# Minibinder variants against an LprI family protein

The target is a lysozyme inhibitor LprI family protein from an unclassified Phenylobacterium, or possibly one domain of it.

Target sequence: MVARVAEPPPIPARARPSFDCRNAGTRAERMICGDDELARLDRRLDRAFDRAVSSGIPYRELRAEQDDWLQIREDAARRSSGAVASVYSQRIRELNDLAEGY

Starting minibinder: QTAYKFLKLLFEIAEEKFEELKESGKISKEEIEEFLDMIFEFYLFFYRIFRRLRRIRRRRRRRRRRRDRRRRRRRRRRRRGKRDDDD

Modelled complex:
């Protein structure tokens, strides 16, 4: 006799970051891949970076700042997922401000 | 330019040193985490200041370069006009 089991709720669609999680090699990347909030923040940051690139700021300057920020993200990941979320929110605001010419 | 990188180095050294102290039993894990969180906040604060200052310097350089190019163009036009006046 097969007991009828209550149907589990559907698994919500995973928030995916802007990068392939099979290639997540750093602490921050693994943390982001396991956390829907961080994945959503990563997509927002990716869009903000693209807007800043499109605004006319020299790409080389933006890329260098972003590379430095990626190290900030790793340092935050050694503290907590909350620290990662915080540095993401701050960077998104900064990139949006840059795109607007501030 | 180096202020936040100095604080980053201090953060990395503090992590290593506190792992030694934790292993020796001289300081609790909770005390270590509280202190590291405080240092990390200072590191972030100075990093944000550094970024803001760097952007201000970049804006000044772009404005100065535009003014310099305009001055060179005007000087070239005056030199061409002066040559046209010379037969």
């Amino acid at each position: 006799m097969v007991a009828r089991v209550a149907e589990p709720p559907p698994i919500p669609a995973r928030a995916r970051p802007s990068f392939d999680c099979r290639n997540a090699g750093t602490r921050a990347e693994r943390m982001i891949c396991g956390d829907d909030e961080l994945a959503r923040l990563d997509r927002r940051l990716d869009r903000a970076f693209d807007r800043a690139v499109s605004s006319g700021i020299p790409y080389r300057e933006l890329r260098a700042e972003q590379d430095d920020w990626l190290q900030i993200r790793e340092d935050a990941a050694r503290r907590s997922s909350g620290a990662v979320a915080s540095v993401y929110s701050q960077r998104i605001r900064e990139l949006n401000d840059l795109a607007e010419g501030y | 330019q180096t202020a936040y990188k100095f604080l980053k180095l201090l953060f990395e050294i503090a992590e290593e040193k506190f792992e030694e102290l934790k292993e020796s039993g001289k300081i609790s894990k909770e005390e270590i985490e509280e202190f590291l969180d405080m240092i990390f906040e200072f590191y972030l604060f100075f990093y944000r200041i550094f970024r803001r200052l760097r952007r201000i310097r970049r804006r000044r350089r772009r404005r100065r370069r535009r003014r310099d190019r305009r001055r060179r163009r005007r000087r070239r036009r005056r030199r061409r006009g002066k040559r046209d006046d010379d037969d």

All structures and changes in binding described here are computed predictions, not measurements.

## Helix 2 and the target's acidic residues

With asparagine in place of binder Arg51, predicted affinity increases greatly. The arginine forms a salt bridge with target Glu94 but also lies close to target Arg91. Asparagine holds Glu94 through a hydrogen bond and carries no charge, so relief of repulsion is a plausible explanation. Further along helix 2, Arg58 gains contact with target Ile57 and Arg61 pairs with target Glu61. This variant becomes the current lead.

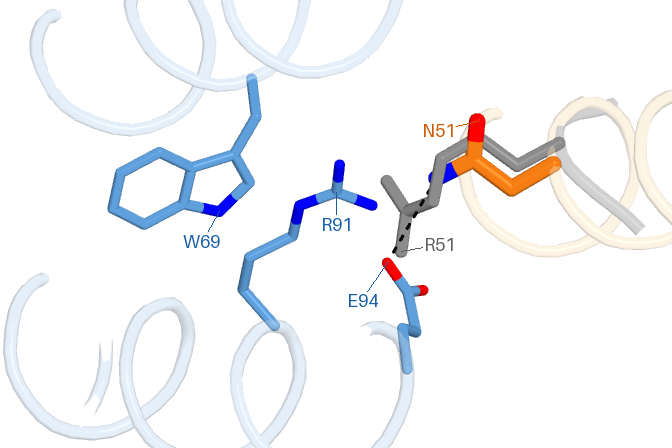
Asparagine (orange) in place of Arg51 (gray), with target Trp69, Arg91 and Glu94 (blue). Dashes in these pictures mark polar contacts in a single prediction; some don't hold up in repeat predictions, and the text doesn't count them.

Introducing valine in place of Arg58 decreases the binder's predicted affinity. Both side chains rest against target Ile57, but only arginine forms salt bridges with target Glu61 and Glu65. This acidic site appears to call for a long, positive side chain, and Arg58 stays.

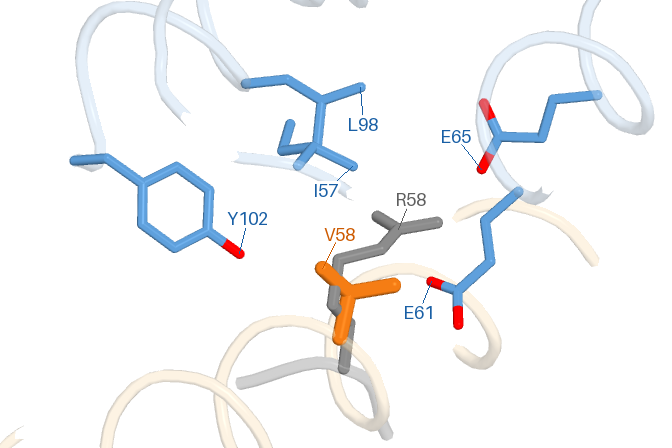
Valine in place of Arg58, with target Ile57, Glu61 and Glu65.

Against the current lead, glutamine in place of Arg48 likely ties on binding. Glutamine preserves the packing against target Gln90 and adds a hydrogen bond to it. Since that partner is neutral, the charge may matter little. The mutation is not adopted.

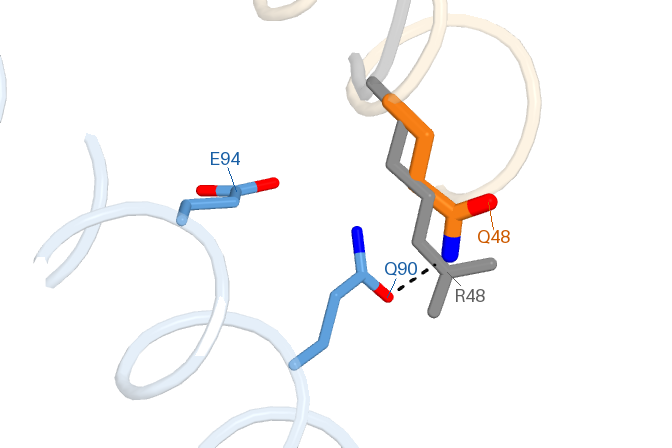
Glutamine in place of Arg48, with target Gln90 and Glu94.

For arginine in place of Lys8 together with methionine in place of Arg62, the affinity prediction is an improvement over the current lead. On helix 1, position 8 trades a salt bridge with target Asp75 for packing against target Gln71. On helix 2, position 62 gives up hydrogen bonds to the backbone of target Gly101 and Tyr102 and settles against target Pro58, a nonpolar partner suited to methionine. Binder Leu44 also reaches target Ile72. Either mutation could be responsible, and both are carried forward.

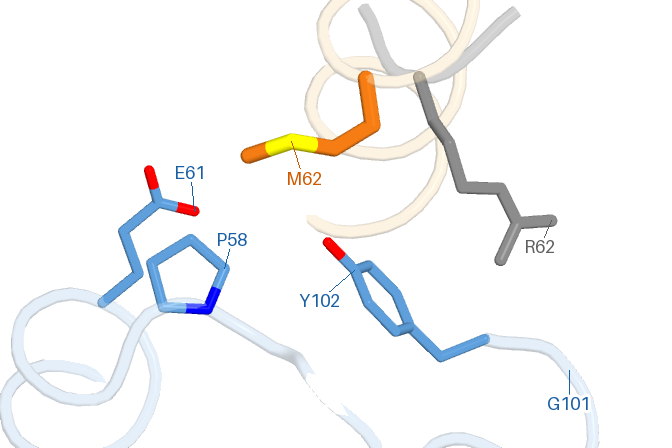
Methionine in place of Arg62, with target Pro58, Glu61, Gly101 and Tyr102.

In this new background, the variant with valine in place of Arg58 should bind far less avidly than the current lead. Valine touches target Glu61, but the salt bridges to Glu61 and Glu65 disappear, as does the contact with target Ile57. The repeated decline supports a need for charge and reach here, and the lead keeps its arginine.

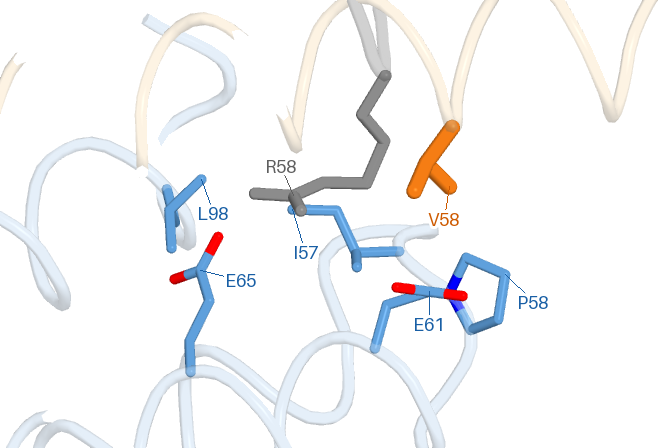
Valine in place of Arg58, with target Ile57, Pro58, Glu61, Glu65 and Leu98.

## The target's arginine pair and the binder's tail

With arginine in place of Glu15 and asparagine in place of Leu36, computed affinity turns out much lower. Position 15, on helix 1, now presents a like charge to target Arg78, its former salt-bridge partner. On helix 2, asparagine fails to keep the leucine's packing against target Arg79, and binder Glu33 also loses its hold on that residue. A new salt bridge from binder Glu41 to Arg79 evidently does not compensate. Both mutations could contribute, and neither is kept.

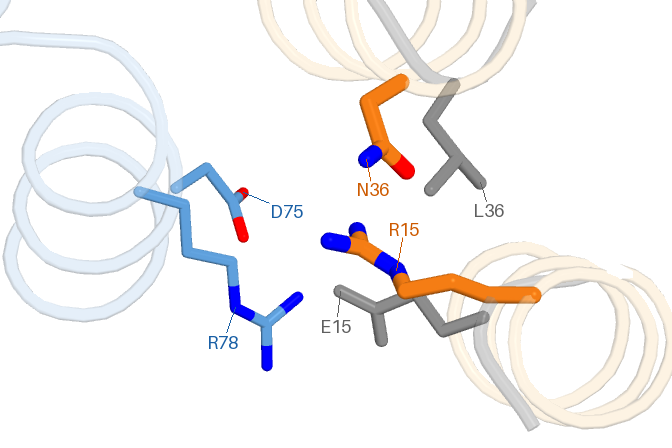
Arginine in place of Glu15 and asparagine in place of Leu36, with target Asp75 and Arg78 and the old binder laid onto the new pose.

As a result of placing threonine at Arg71, predicted affinity holds. This position lies in the binder's C-terminal loop, where neither side chain makes lasting contact with the target. The current lead is retained.

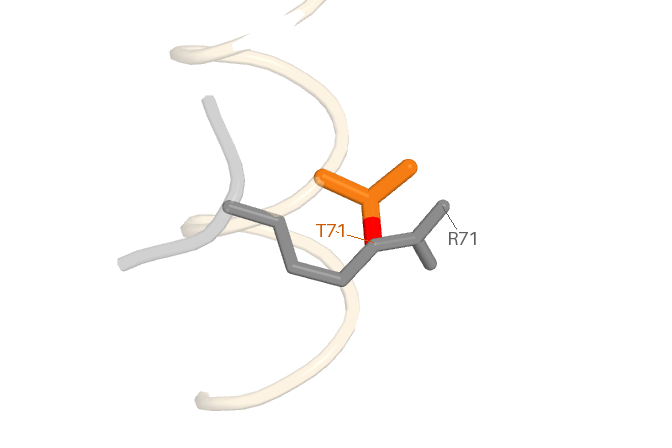
Threonine in place of Arg71, with no target residue near enough to be drawn.

## Aromatic residues around target Ile72

Introducing phenylalanine in place of Tyr4 leaves modelled affinity essentially unchanged. The tyrosine, near the start of helix 1, only grazes target Asp68, whereas phenylalanine lies against target Asp68, Gln71 and Ile72. Binder Phe11 meanwhile loses contact with target Arg79, which may offset the added packing. The mutation is set aside.

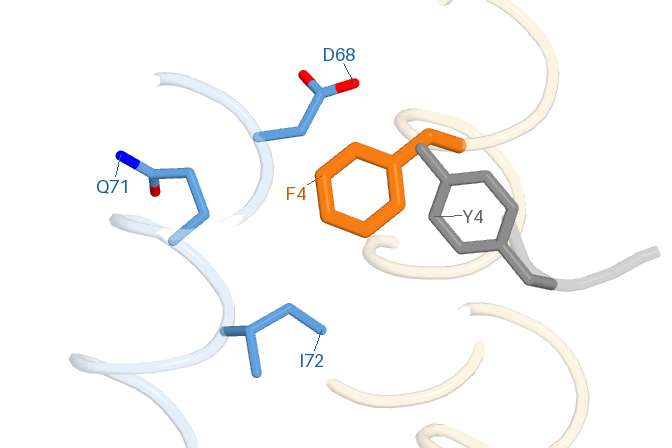
Phenylalanine in place of Tyr4, with target Asp68, Gln71 and Ile72 and the old binder laid onto the new pose.

Against the current lead, histidine in place of Tyr47 likely loses on binding by a wide margin. Both rings contact target Ile72 from helix 2, but neighboring binder Leu44 no longer does. A polar imidazole may sit poorly against this hydrophobic residue, although the contacts hardly explain so large a drop. Tyr47 stays.

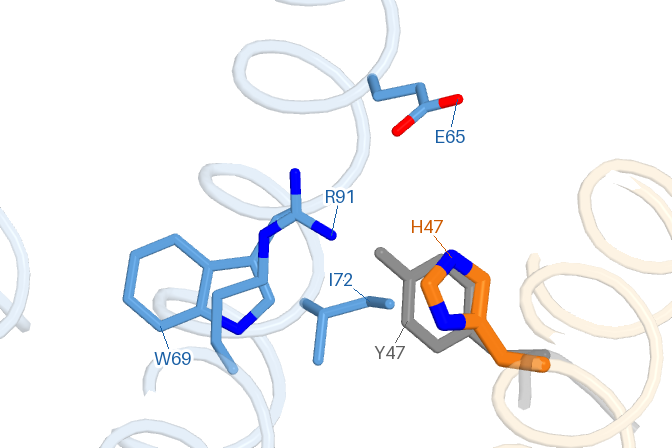
Histidine in place of Tyr47, with target Glu65, Trp69, Ile72 and Arg91.

## The surface from target Asp75 to Arg79

For leucine in place of Glu12, the forecast is better affinity than that of the current lead. The glutamate, on helix 1, holds a negative charge close to target Asp75. Leucine only brushes target Asp75 and Arg78, so the gain probably owes more to removing repulsion than to new packing. Leu12 joins the lead.

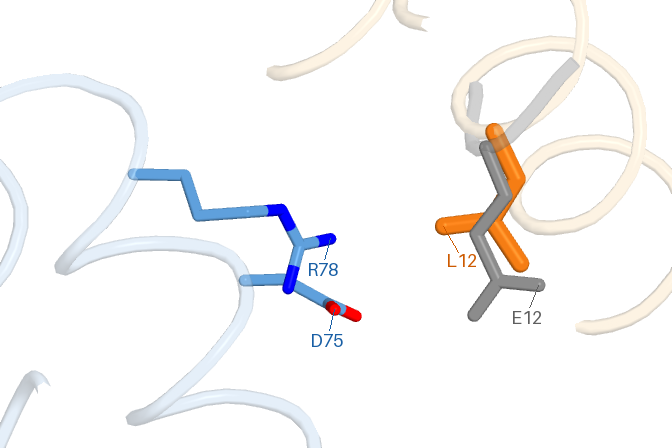
Leucine in place of Glu12, with target Asp75 and Arg78.

The variant with glutamine in place of Leu12 and alanine in place of Asp37 should bind less avidly than the current lead. Glutamine is also neutral and makes only marginal contact with target Arg78. Alanine removes a salt bridge between helix 2 and target Arg79, and the hydrogen bond involving binder Glu33 and Arg79 goes too. A weaker grip on Arg79 is a reasonable explanation, but a cost from glutamine cannot be excluded. Both mutations are dropped.

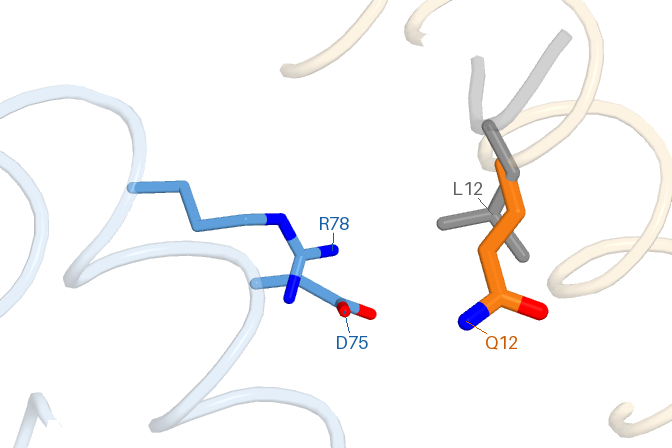
Glutamine in place of Leu12, with target Asp75 and Arg78.

With tryptophan in place of Phe40 and tyrosine in place of Arg61, both on helix 2, predicted affinity comes out lower. Tryptophan covers the same target residues as phenylalanine, Asp75, Ala76 and Arg79, so its bulk finds no new partner. Tyrosine abandons the salt bridge with target Glu61, and adjacent binder Met62 leaves target Pro58. The lost charge pair and the larger ring are both possible causes, and the lead is unchanged.

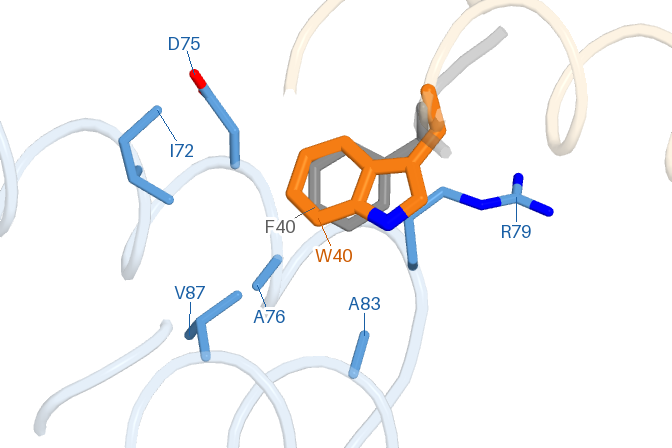
Tryptophan in place of Phe40, with target Ile72, Asp75, Ala76, Arg79, Ala83 and Val87.

As a result of restoring lysine in place of Arg8, computed affinity decreases. In the current lead, the arginine both pairs with target Asp75 and packs against target Gln71. Lysine keeps the salt bridge and avoids arginine's proximity to target Arg78, but misses Gln71. The broader guanidinium group therefore seems to offer useful contact beyond its charge, and Arg8 remains.

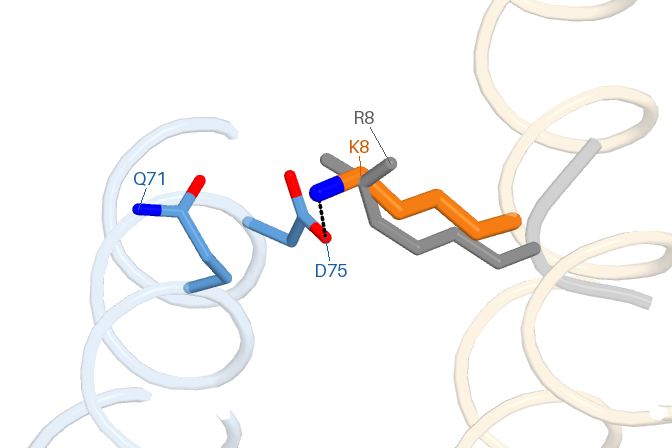
Lysine in place of Arg8, with target Gln71 and Asp75.

## The Ile72 patch and nearby Gln90

Introducing leucine in place of Phe46 and serine in place of Tyr47 lowers the expected affinity. Position 46 has no steady contact with the target in either form. Tyr47 at this stage rests on target Trp69 and Ile72, while the short serine scarcely reaches Ile72, and binder Tyr43 loses that contact too. Thinner hydrophobic packing could explain the decline, as could an effect of Leu46 within the binder. Neither mutation is kept.

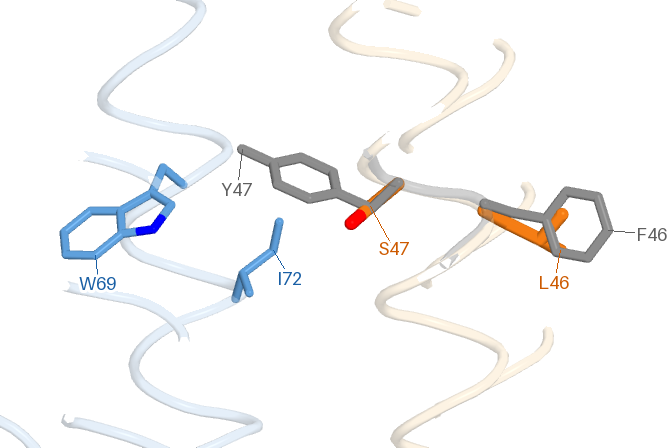
Serine in place of Tyr47 and leucine in place of Phe46, with target Trp69 and Ile72.

Against the current lead, phenylalanine in place of Tyr4 combined with glycine in place of binder Asp68 likely wins on binding. Phenylalanine again packs against target Asp68, Gln71 and Ile72, and binder Arg48 gains a hydrogen bond to target Gln90. The binder's own position 68 lies in the tail and has no stable target contact before or after. Phe4 alone was neutral in an earlier background, so the gain cannot be assigned to either mutation. Both enter the lead.

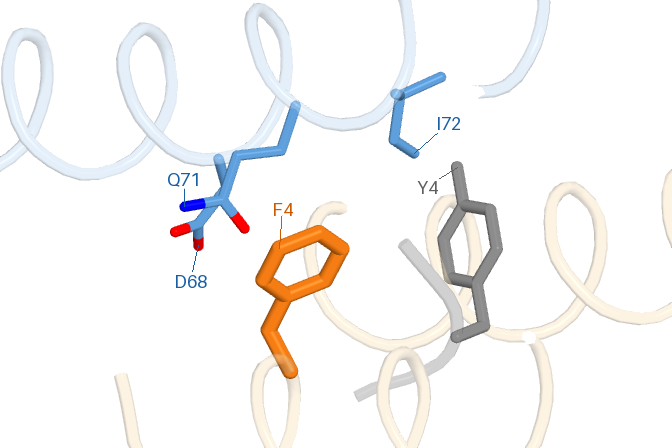
Phenylalanine in place of Tyr4, with target Asp68, Gln71 and Ile72 and the old binder laid onto the new pose.

For tyrosine in place of Phe35 together with serine in place of Tyr47, predicted affinity shows no real departure from the current lead. Position 35, on helix 2, does not engage the target. Serine again gives up target Trp69 and most of the contact with Ile72, but this time binder Asn51 and Arg55 reach target Glu65, the latter through a salt bridge. These contacts may compensate, which suggests that the ring at position 47 is not indispensable. The variant is not adopted.

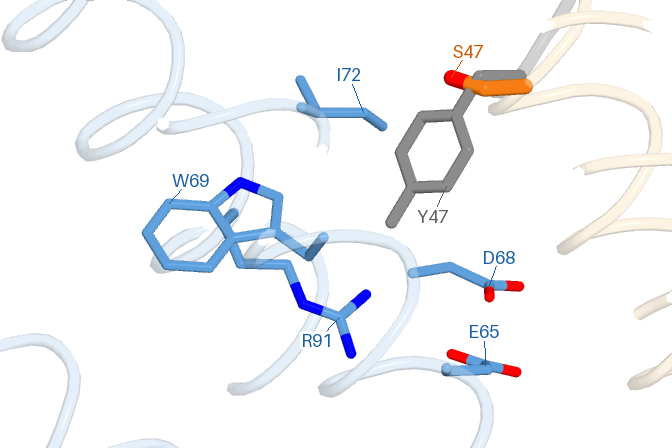
Serine in place of Tyr47, with target Glu65, Asp68, Trp69, Ile72 and Arg91.

The variant with glutamine in place of Arg48 should bind about as well as the current lead. Here arginine makes the hydrogen bond to target Gln90, and glutamine only skims target Gln90 and Glu94. Gaining this bond earlier and losing it now both have little effect, so it probably contributes little. Arg48 is retained.

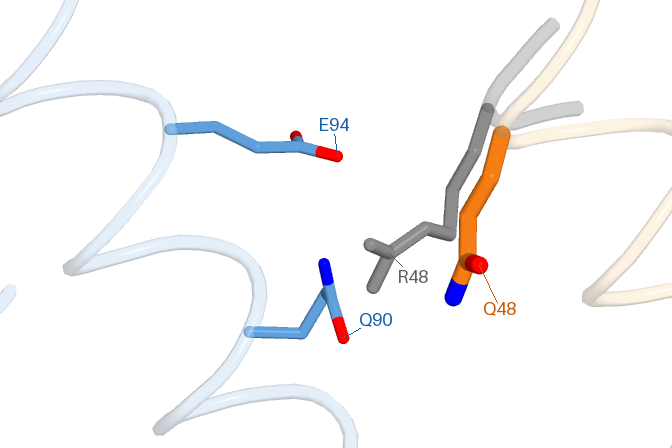
Glutamine in place of Arg48, with target Gln90 and Glu94.

## What the target favors

The best design carries Phe4, Arg8, Leu12, Asn51, Met62 and Gly68. It is predicted to bind far better than the starting minibinder, with a confidently modelled interface.

Final sequence: QTAFKFLRLLFLIAEEKFEELKESGKISKEEIEEFLDMIFEFYLFFYRIFNRLRRIRRRRRMRRRRRGRRRRRRRRRRRRGKRDDDD

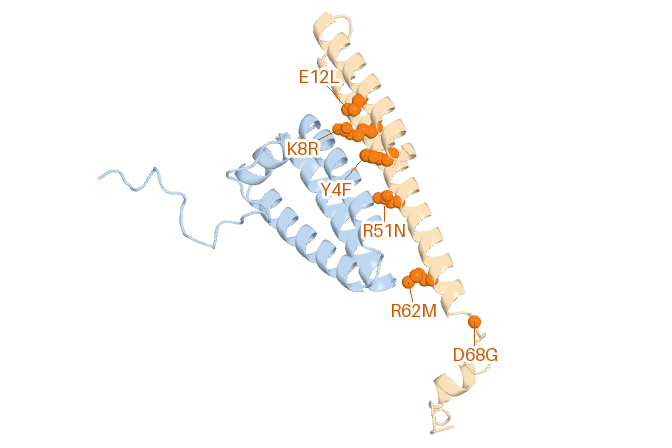
The final complex, with the target in pale blue, the binder in pale orange and side chains that differ from the start as orange spheres.

The predictions favor a hydrophobic center, with binder Phe4, Tyr43, Leu44 and Tyr47 around target Ile72, and Leu36 and Phe40 against target Arg79. Tyrosine is the safest choice tested at position 47, where histidine is costly and serine is tolerated in only one combination. Position 48 accepts arginine or glutamine.

Around this center, the predictions favor charges matched to the local surface. Arginine suits binder position 8, beside target Gln71 and Asp75, and position 58, facing target Glu61 and Glu65. Arg61 and the acidic binder residues Glu15, Glu33 and Asp37, which meet target Arg78 and Arg79, also appear worth keeping, although none was tested alone. The modelled results argue against shortening Arg58 to valine, and against a positive charge at position 51 near target Arg91 or a negative one at position 12 near target Asp75. At those sites they favor neutral side chains: a small hydrogen-bonding asparagine at 51 and leucine at 12.